# Nanobody mutations at the surface of a Fur family regulator

The target is a Fur family ferric uptake transcriptional regulator from Phycicoccus.

Target sequence: MNPAVGYLTHLADQEGVTPIHNHEPSFWLRARLVDLHSRWNTGRMLTCRHVLTQPGGVFITALWLPEVMVCTSCAVDALRLPAAADLTCDRCSAPDPKTRAVAVDEQGVIVTFGLCPDCYRREMPA

Starting nanobody, numbered sequentially along the chain: DVQLVESGGGLVQPGGSLRLSCAASGRTSSIFVTGWFRQAPGKAREFVVAIFDSGVALDAVSLEGRFTISRDNAKNTVYLQINSLRPEDTAVYYCASVESSRGMRLGSPSYWDYWGQGTLVTVSS

Structure prediction before any mutation:
Amino acid sequence: MNPAVGYLTHLADQEGVTPIHNHEPSFWLRARLVDLHSRWNTGRMLTCRHVLTQPGGVFITALWLPEVMVCTSCAVDALRLPAAADLTCDRCSAPDPKTRAVAVDEQGVIVTFGLCPDCYRREMPA
Amino acid sequence: DVQLVESGGGLVQPGGSLRLSCAASGRTSSIFVTGWFRQAPGKAREFVVAIFDSGVALDAVSLEGRFTISRDNAKNTVYLQINSLRPEDTAVYYCASVESSRGMRLGSPSYWDYWGQGTLVTVSS
């Protein structure tokens, strides 16, 4: 059983975070996921202590803070977003208050990021 | 503006312990994250630990839990406890802070808004 998939459902239902089913990621997203795997495999991560004590837990990283991996409880604070007026798209770096949160499951880790409307359209599957 | 002043550095023996302090003044309520970096001679500045305003602490996996960060909100002071000191821990230790911003990369010194002047830790017999 993959508890990260269950947590994606929670994020969609309770937090308004849109899951992206990652069966054919764009070139941009693929590059970000490759970088994440490199960091993870070489230990170049910053973690809360709960990552070490909860081996079956759900862990989260964000593309606006890609060095950081935390448990779901710590994510509330460590991955806290600014007010909507201050949001920036993680794909194009443009300030856009209509930036919306999305997430993918990458091998049991939730990867979340914000996309402006144009980049959202580019990243969503058909 | 935020001002950060480190203290507590010095000469210690291998296997010893040291506690560094970072006292913050000025607009301290705007601090989102406070952290410690270190820079050994001839090396790049390296992230050590950080603590968010909520109390959530982050550790670098490579440092094997020997470094512990804590905060005393009444004194506006963040502490770095370094245990089981090794000669390779010899470095200038810097306190840094960041106000809330999207796109922050904690491991990159360029994303930190305010820096102290550093405190030297030397580990030798």

All structures and binding outcomes here are computed by a structure prediction model, and none is measured experimentally.

## CDR2 and its neighbouring loops

Q: What does D59P/L106V, spanning CDR2 and CDR3, do to the starting nanobody?

A: Predicted affinity falls sharply. In the parent sequence, binder Asp59 forms a backbone hydrogen bond with target Thr47 and a salt bridge with Arg49, while binder Leu106 rests against target Leu65. The variant cannot be placed reliably. Proline lacks both the charge and the backbone NH, and valine has a shorter reach, so either mutation could be responsible.

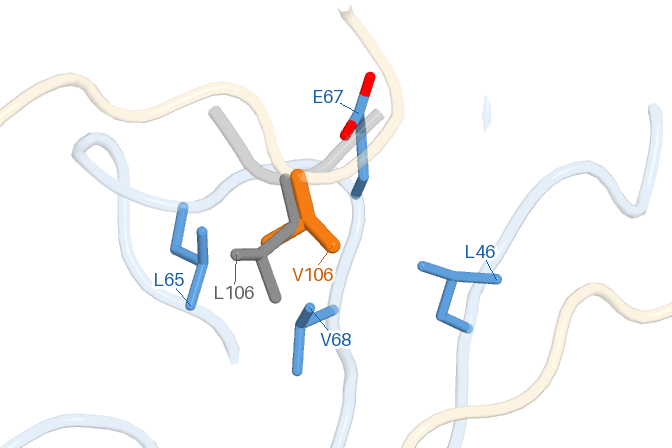
L106V near target Leu46, Leu65 and Glu67, with the old side chain gray, the new one orange and target residues blue. Dashes in these pictures mark polar contacts in a single prediction; some don't hold up in repeat predictions, and the text doesn't count them.

Q: How does F32L/L58E, in CDR1 and CDR2, fare?

A: It is a far poorer predicted binder, with no dependable binding position. Binder Phe32 originally lies against target Arg80, and binder Leu58 against target Thr47, Cys48 and Val68. Burying a carboxylate in that partly nonpolar site is plausibly costly, though the lost aromatic ring may also matter.

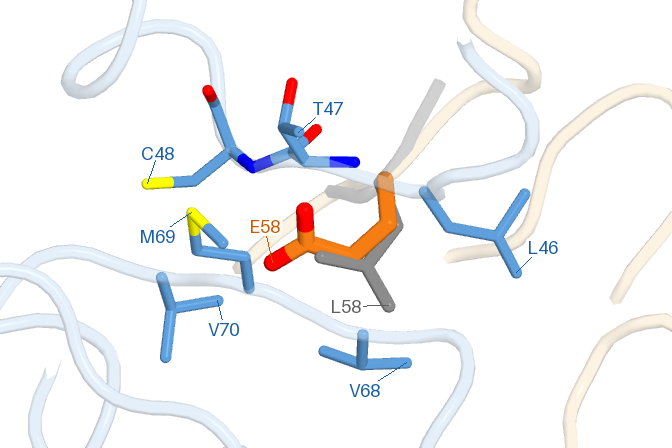
L58E beside target Thr47, Cys48 and Val68.

## CDR3 near target Pro82

Q: What follows from removing a CDR3 charge with R102Q?

A: Predicted affinity is about level, and the parent sequence stays. Binder Arg102 contacts target Trp64, Pro82 and Thr88, hydrogen-bonds to the Thr88 backbone and pairs with Asp90. Glutamine only grazes Pro82. New contacts from binder Val56 to target Asp77 and from binder Val61 to target Thr47 may compensate.

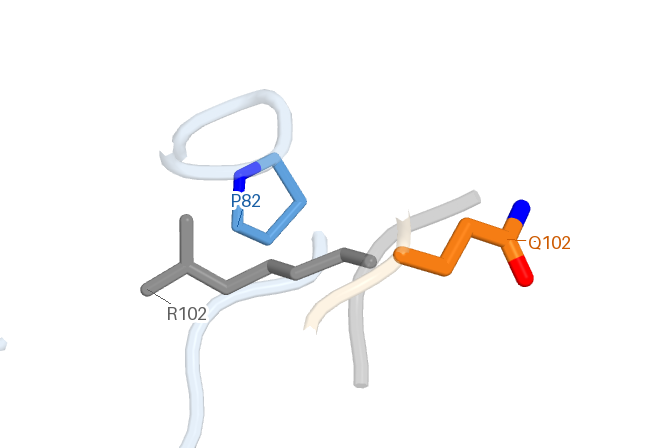
R102Q next to target Pro82.

Q: And S100P, in the same loop?

A: The modelled interface improves, making this the parent sequence. Binder Ser100 has no stable contact, and proline merely brushes target Leu81, Pro82 and Ala85. However, binder Arg102 now reaches target Leu81 and hydrogen-bonds to the Ala85 and Asp86 backbones. Proline's restricted backbone may position the loop well enough to outweigh a lost backbone bond between binder Val61 and target Met45.

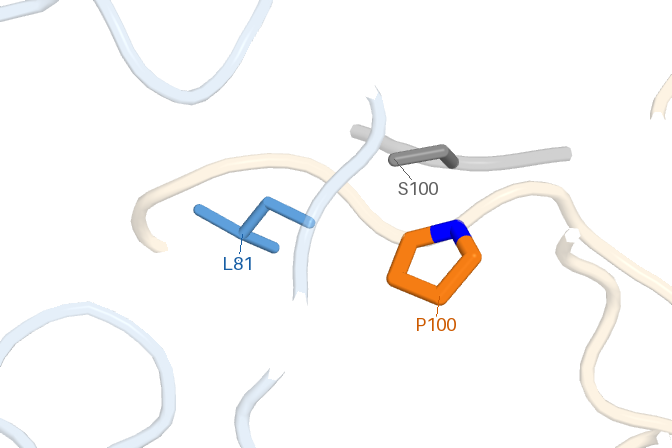
S100P beside target Leu81.

## Central and peripheral loop positions

Q: What happens when adjacent CDR2 residues change in L58S/D59Y?

A: The variant underperforms badly in silico and finds no reliable placement. Serine probably cannot replace binder Leu58's packing against target Leu46, Thr47 and Val68. Tyrosine could retain binder Asp59's backbone bond, but not its salt bridge to target Arg49.

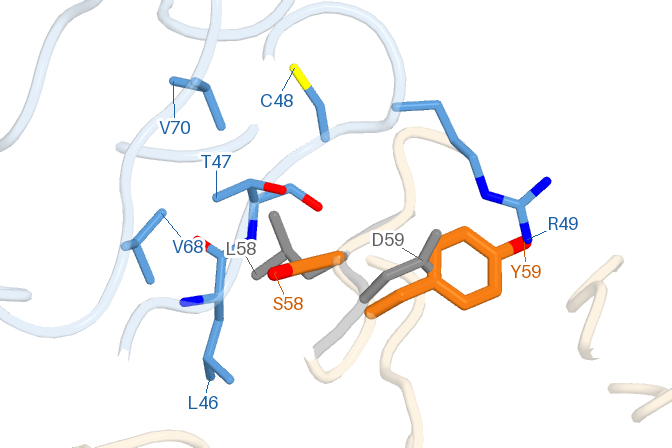
L58S/D59Y with target Leu46, Thr47, Arg49 and Val68.

Q: How does F52M/R105H, in CDR2 and CDR3, compare?

A: It performs much like the parent sequence in silico and is not retained. Methionine takes over binder Phe52's contact with target Ala78, and histidine keeps binder Arg105's contact with target Glu67. This preserved packing may explain the tolerance.

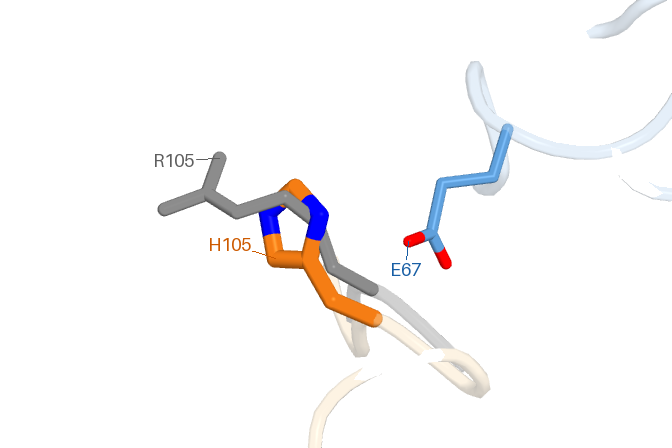
R105H alongside target Glu67.

Q: What comes of moving a negative charge along CDR3 with E99L/S101D?

A: Predicted affinity falls. Binder position 99 has no persistent contact either way, while Asp101 loses serine's faint contacts with target Trp64, Leu81 and Ala85. Binder Arg102 also lets go of target Leu81 and the Ala85 and Asp86 backbones, suggesting that the mutations disturb the loop.

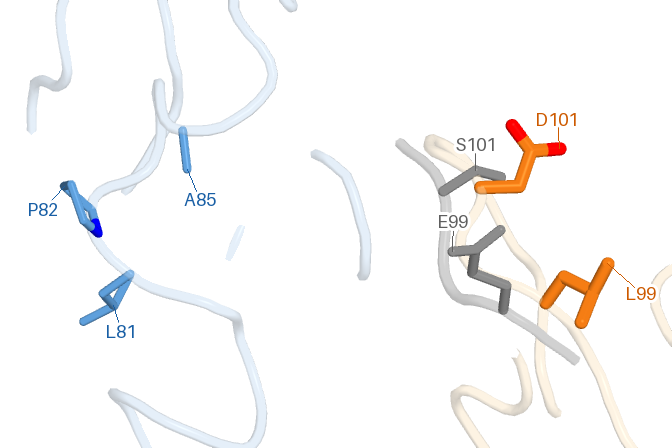
E99L/S101D near target Leu81, Pro82 and Ala85.

Q: What is the effect of I31K in CDR1?

A: The modelled interface holds steady, and the mutation is set aside. Neither isoleucine nor lysine engages the target consistently, so the new charge can probably remain in solvent.

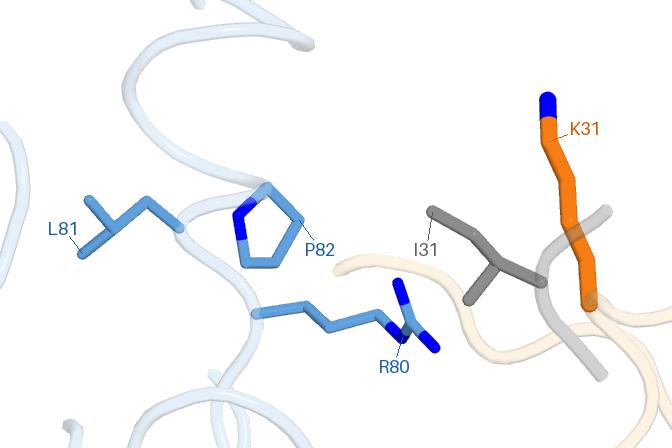
I31K with target Arg80, Leu81 and Pro82.

Q: L58Y/M104S enlarges a CDR2 side chain and shrinks one in CDR3. What results?

A: The modelled interface deteriorates severely, leaving no trustworthy arrangement. Tyrosine may be too bulky for binder Leu58's place against target Leu46, Thr47 and Val68. Serine, meanwhile, lacks the nonpolar length that binder Met104 lays against target Leu65.

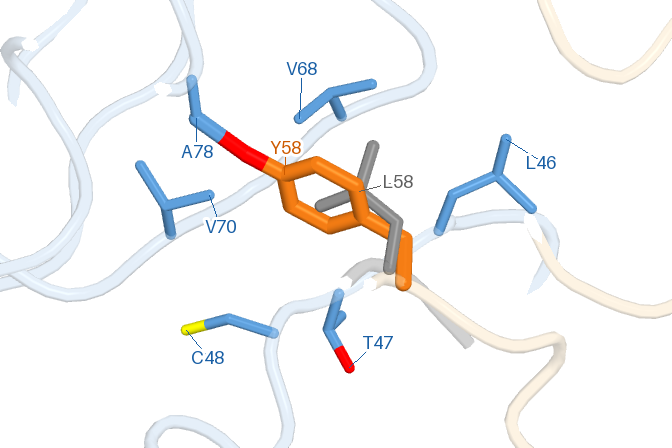
L58Y among target Leu46, Thr47 and Val68.

Q: How does A57P/S101R, across the same loops, perform?

A: It outperforms the parent sequence in silico, and both mutations are carried forward. Like alanine, binder Pro57 only skims target Thr47 and Cys48, while binder Arg101 lightly touches target Trp64 and Leu81. The benefit may be indirect: binder Ser54 gains a hydrogen bond to the target Asp77 backbone, and binder Val61 recovers its bond to target Met45. Neither mutation can be credited alone.

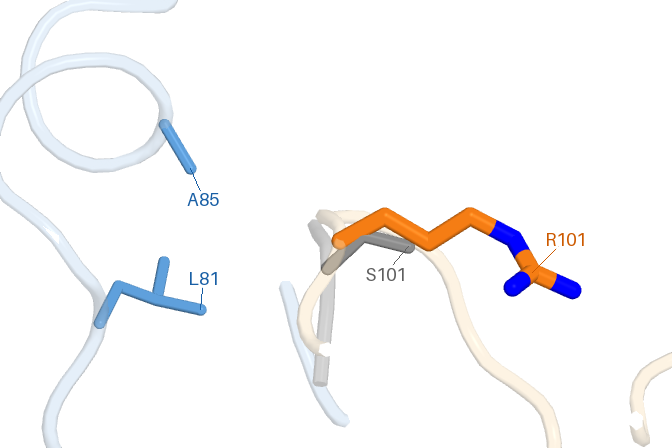
S101R near target Leu81 and Ala85.

## Acidic target residues and the nonpolar patch

Q: What does S54Q/R102D do in CDR2 and CDR3?

A: It gives a poorer predicted binder. Binder Gln54 still touches target Asp77 but loses serine's hydrogen bond. Binder Arg102 by now forms salt bridges with target Asp86 and Asp90 and bonds to the nearby backbone. Aspartate gives these up and puts negative charge beside Asp90. Since glutamine is tolerated here in an earlier parent sequence, repulsion may matter more than losing arginine, although S54Q could contribute.

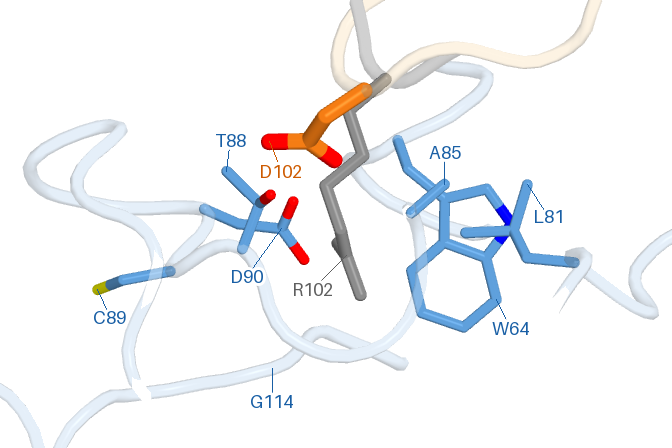
R102D with target Trp64, Thr88 and Asp90.

Q: What about F52Q/L58I, both in CDR2?

A: Predicted affinity falls steeply. Binder Phe52 contacts target Leu65 and Ala78, whereas glutamine loses Leu65 and adds a hydrogen bond to the Ala78 backbone. Binder Ile58 keeps target Val68 but trades Thr47 for Leu46. Binder Ser54 and Val61 also lose their hydrogen bonds to the target. Added polarity, altered branching or both may unsettle CDR2.

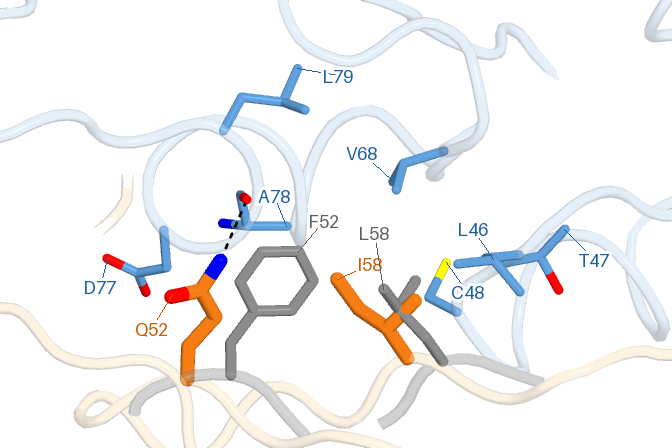
F52Q/L58I near target Leu46, Val68 and Ala78.

Q: S54D/L106K adds a charge to each of CDR2 and CDR3. How does it fare?

A: It is a much poorer predicted binder, without a credible docked position. The acid replaces binder Ser54 beside target Asp77, inviting repulsion. Lysine replaces binder Leu106, which leans on target Leu65 and bonds through its backbone to Glu67. Despite that nearby acid, the side chain's surroundings probably favor a hydrophobic residue.

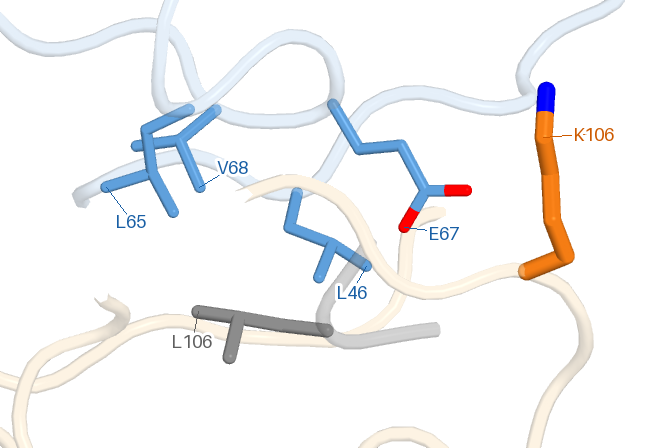
L106K beside target Leu46, Leu65 and Glu67.

## CDR3 along target Trp64 to Glu67

Q: What happens when G103L/G107L replaces the CDR3 glycines?

A: Predicted affinity rises, and this variant becomes the parent sequence. The glycines offer only backbone hydrogen bonds, to target Trp64 and Glu67 respectively. Binder Leu103 now lies against target Trp64 and Pro66, while binder Met104 takes over the backbone bond to Trp64. Binder Leu107 keeps its bond and adds packing against target Arg44, Leu46 and Glu67. The extra buried surface plausibly outweighs contacts lost between binder Asp59 and target Arg49, and between binder Val61 and target Met45.

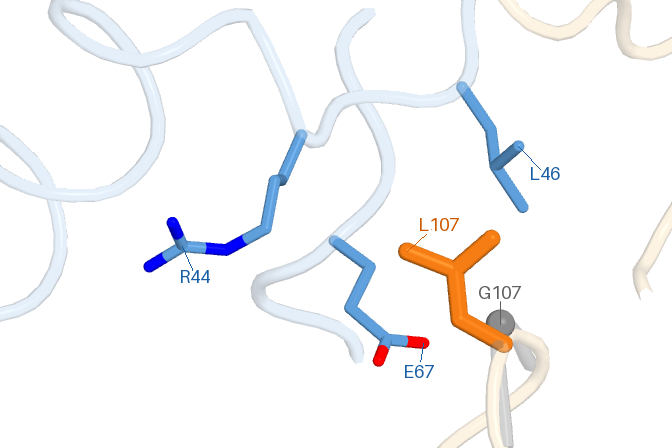
G107L with target Arg44, Leu46 and Glu67.

Q: What does M104L do in this stretch?

A: Predicted affinity is essentially unchanged, so methionine stays. Leucine preserves the backbone bond to target Trp64 and the contact with Leu65. It no longer packs against Trp64, but binder Phe32 now does, perhaps compensating.

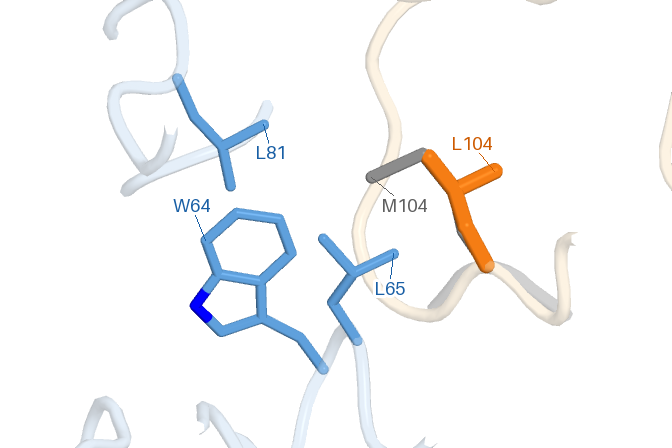
M104L near target Trp64, Leu65 and Leu81.

Q: And with a CDR2 mutation added, as D53S/M104L?

A: The result is a near tie in silico, and neither mutation is kept. Binder Asp53, initially paired with target Arg80, has no lasting contact in this parent sequence, and serine makes none either. Binder Leu104 again holds the target Trp64 backbone and Leu65.

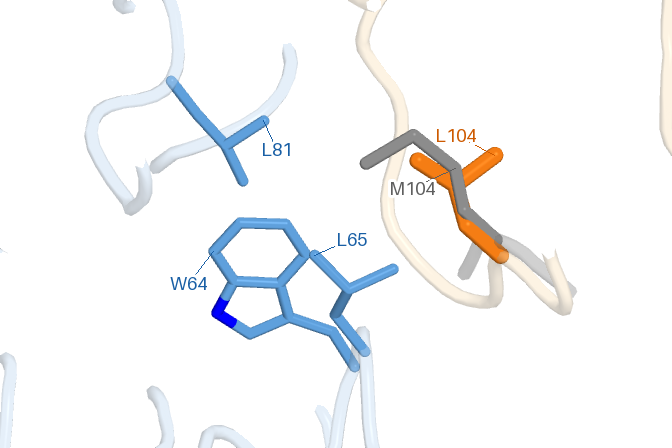
M104L in the D53S/M104L variant, with target Trp64, Leu65 and Leu81.

## CDR2 beside target Thr47 to Arg49

Q: How does P57D in CDR2 compare with the parent sequence?

A: It underperforms in silico. Binder Pro57 scarcely meets target Thr47 and Cys48, whereas aspartate forms a salt bridge with Arg49. Yet binder Ser54 loses its bond to target Asp77, and binder Met104 its packing against target Trp64. Proline may support a loop shape worth more than the new ion pair.

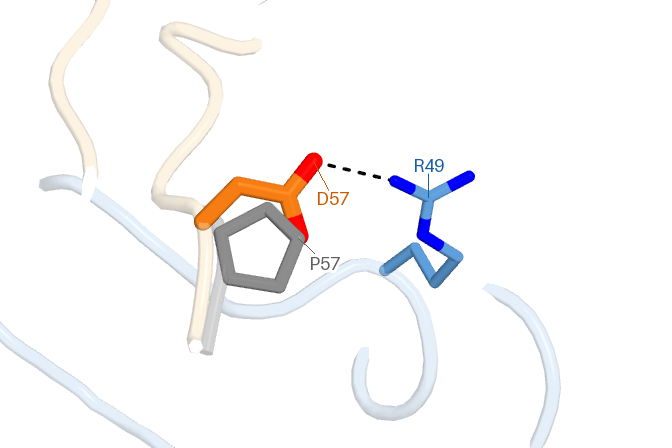
P57D next to target Arg49.

## The whole interface

The best design carries A57P/S100P/S101R/G103L/G107L. It is a far better predicted binder than the starting nanobody, with a confidently modelled interface.

Final sequence: DVQLVESGGGLVQPGGSLRLSCAASGRTSSIFVTGWFRQAPGKAREFVVAIFDSGVPLDAVSLEGRFTISRDNAKNTVYLQINSLRPEDTAVYYCASVEPRRLMRLLSPSYWDYWGQGTLVTVSS

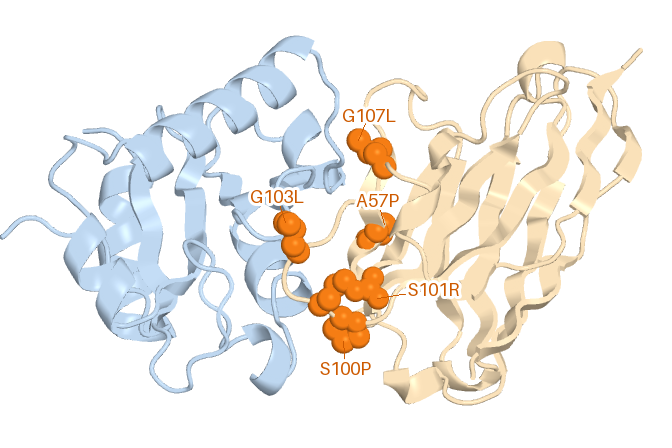
The final complex, with the target pale blue, the binder pale orange and side chains that differ from the start as orange spheres.

The predictions favor hydrophobic coverage of target Leu46, Trp64, Leu65, Pro66, Val68 and Ala78. The binder supplies it through framework Phe47, CDR2 Phe52, Val56 and Leu58, and CDR3 Leu103, Met104, Leu106 and Leu107. Methionine at 52 and leucine at 104 are tolerated.

Around that patch, they favor a small hydrogen-bond donor at binder position 54, binder Asp59's backbone pairing with target Thr47, and arginine or a neutral polar residue at binder position 102. Binder prolines at 57 and 100 appear to help through loop shape.

They argue against acids at binder positions 54, 57, 101 and 102, and against replacing Leu58, Asp59 or Leu106. Every variant that changes Leu58 is a far poorer predicted binder, even with isoleucine. Of these cautions, only the one at position 57 rests on an isolated mutation, and the others are inferred from pairs.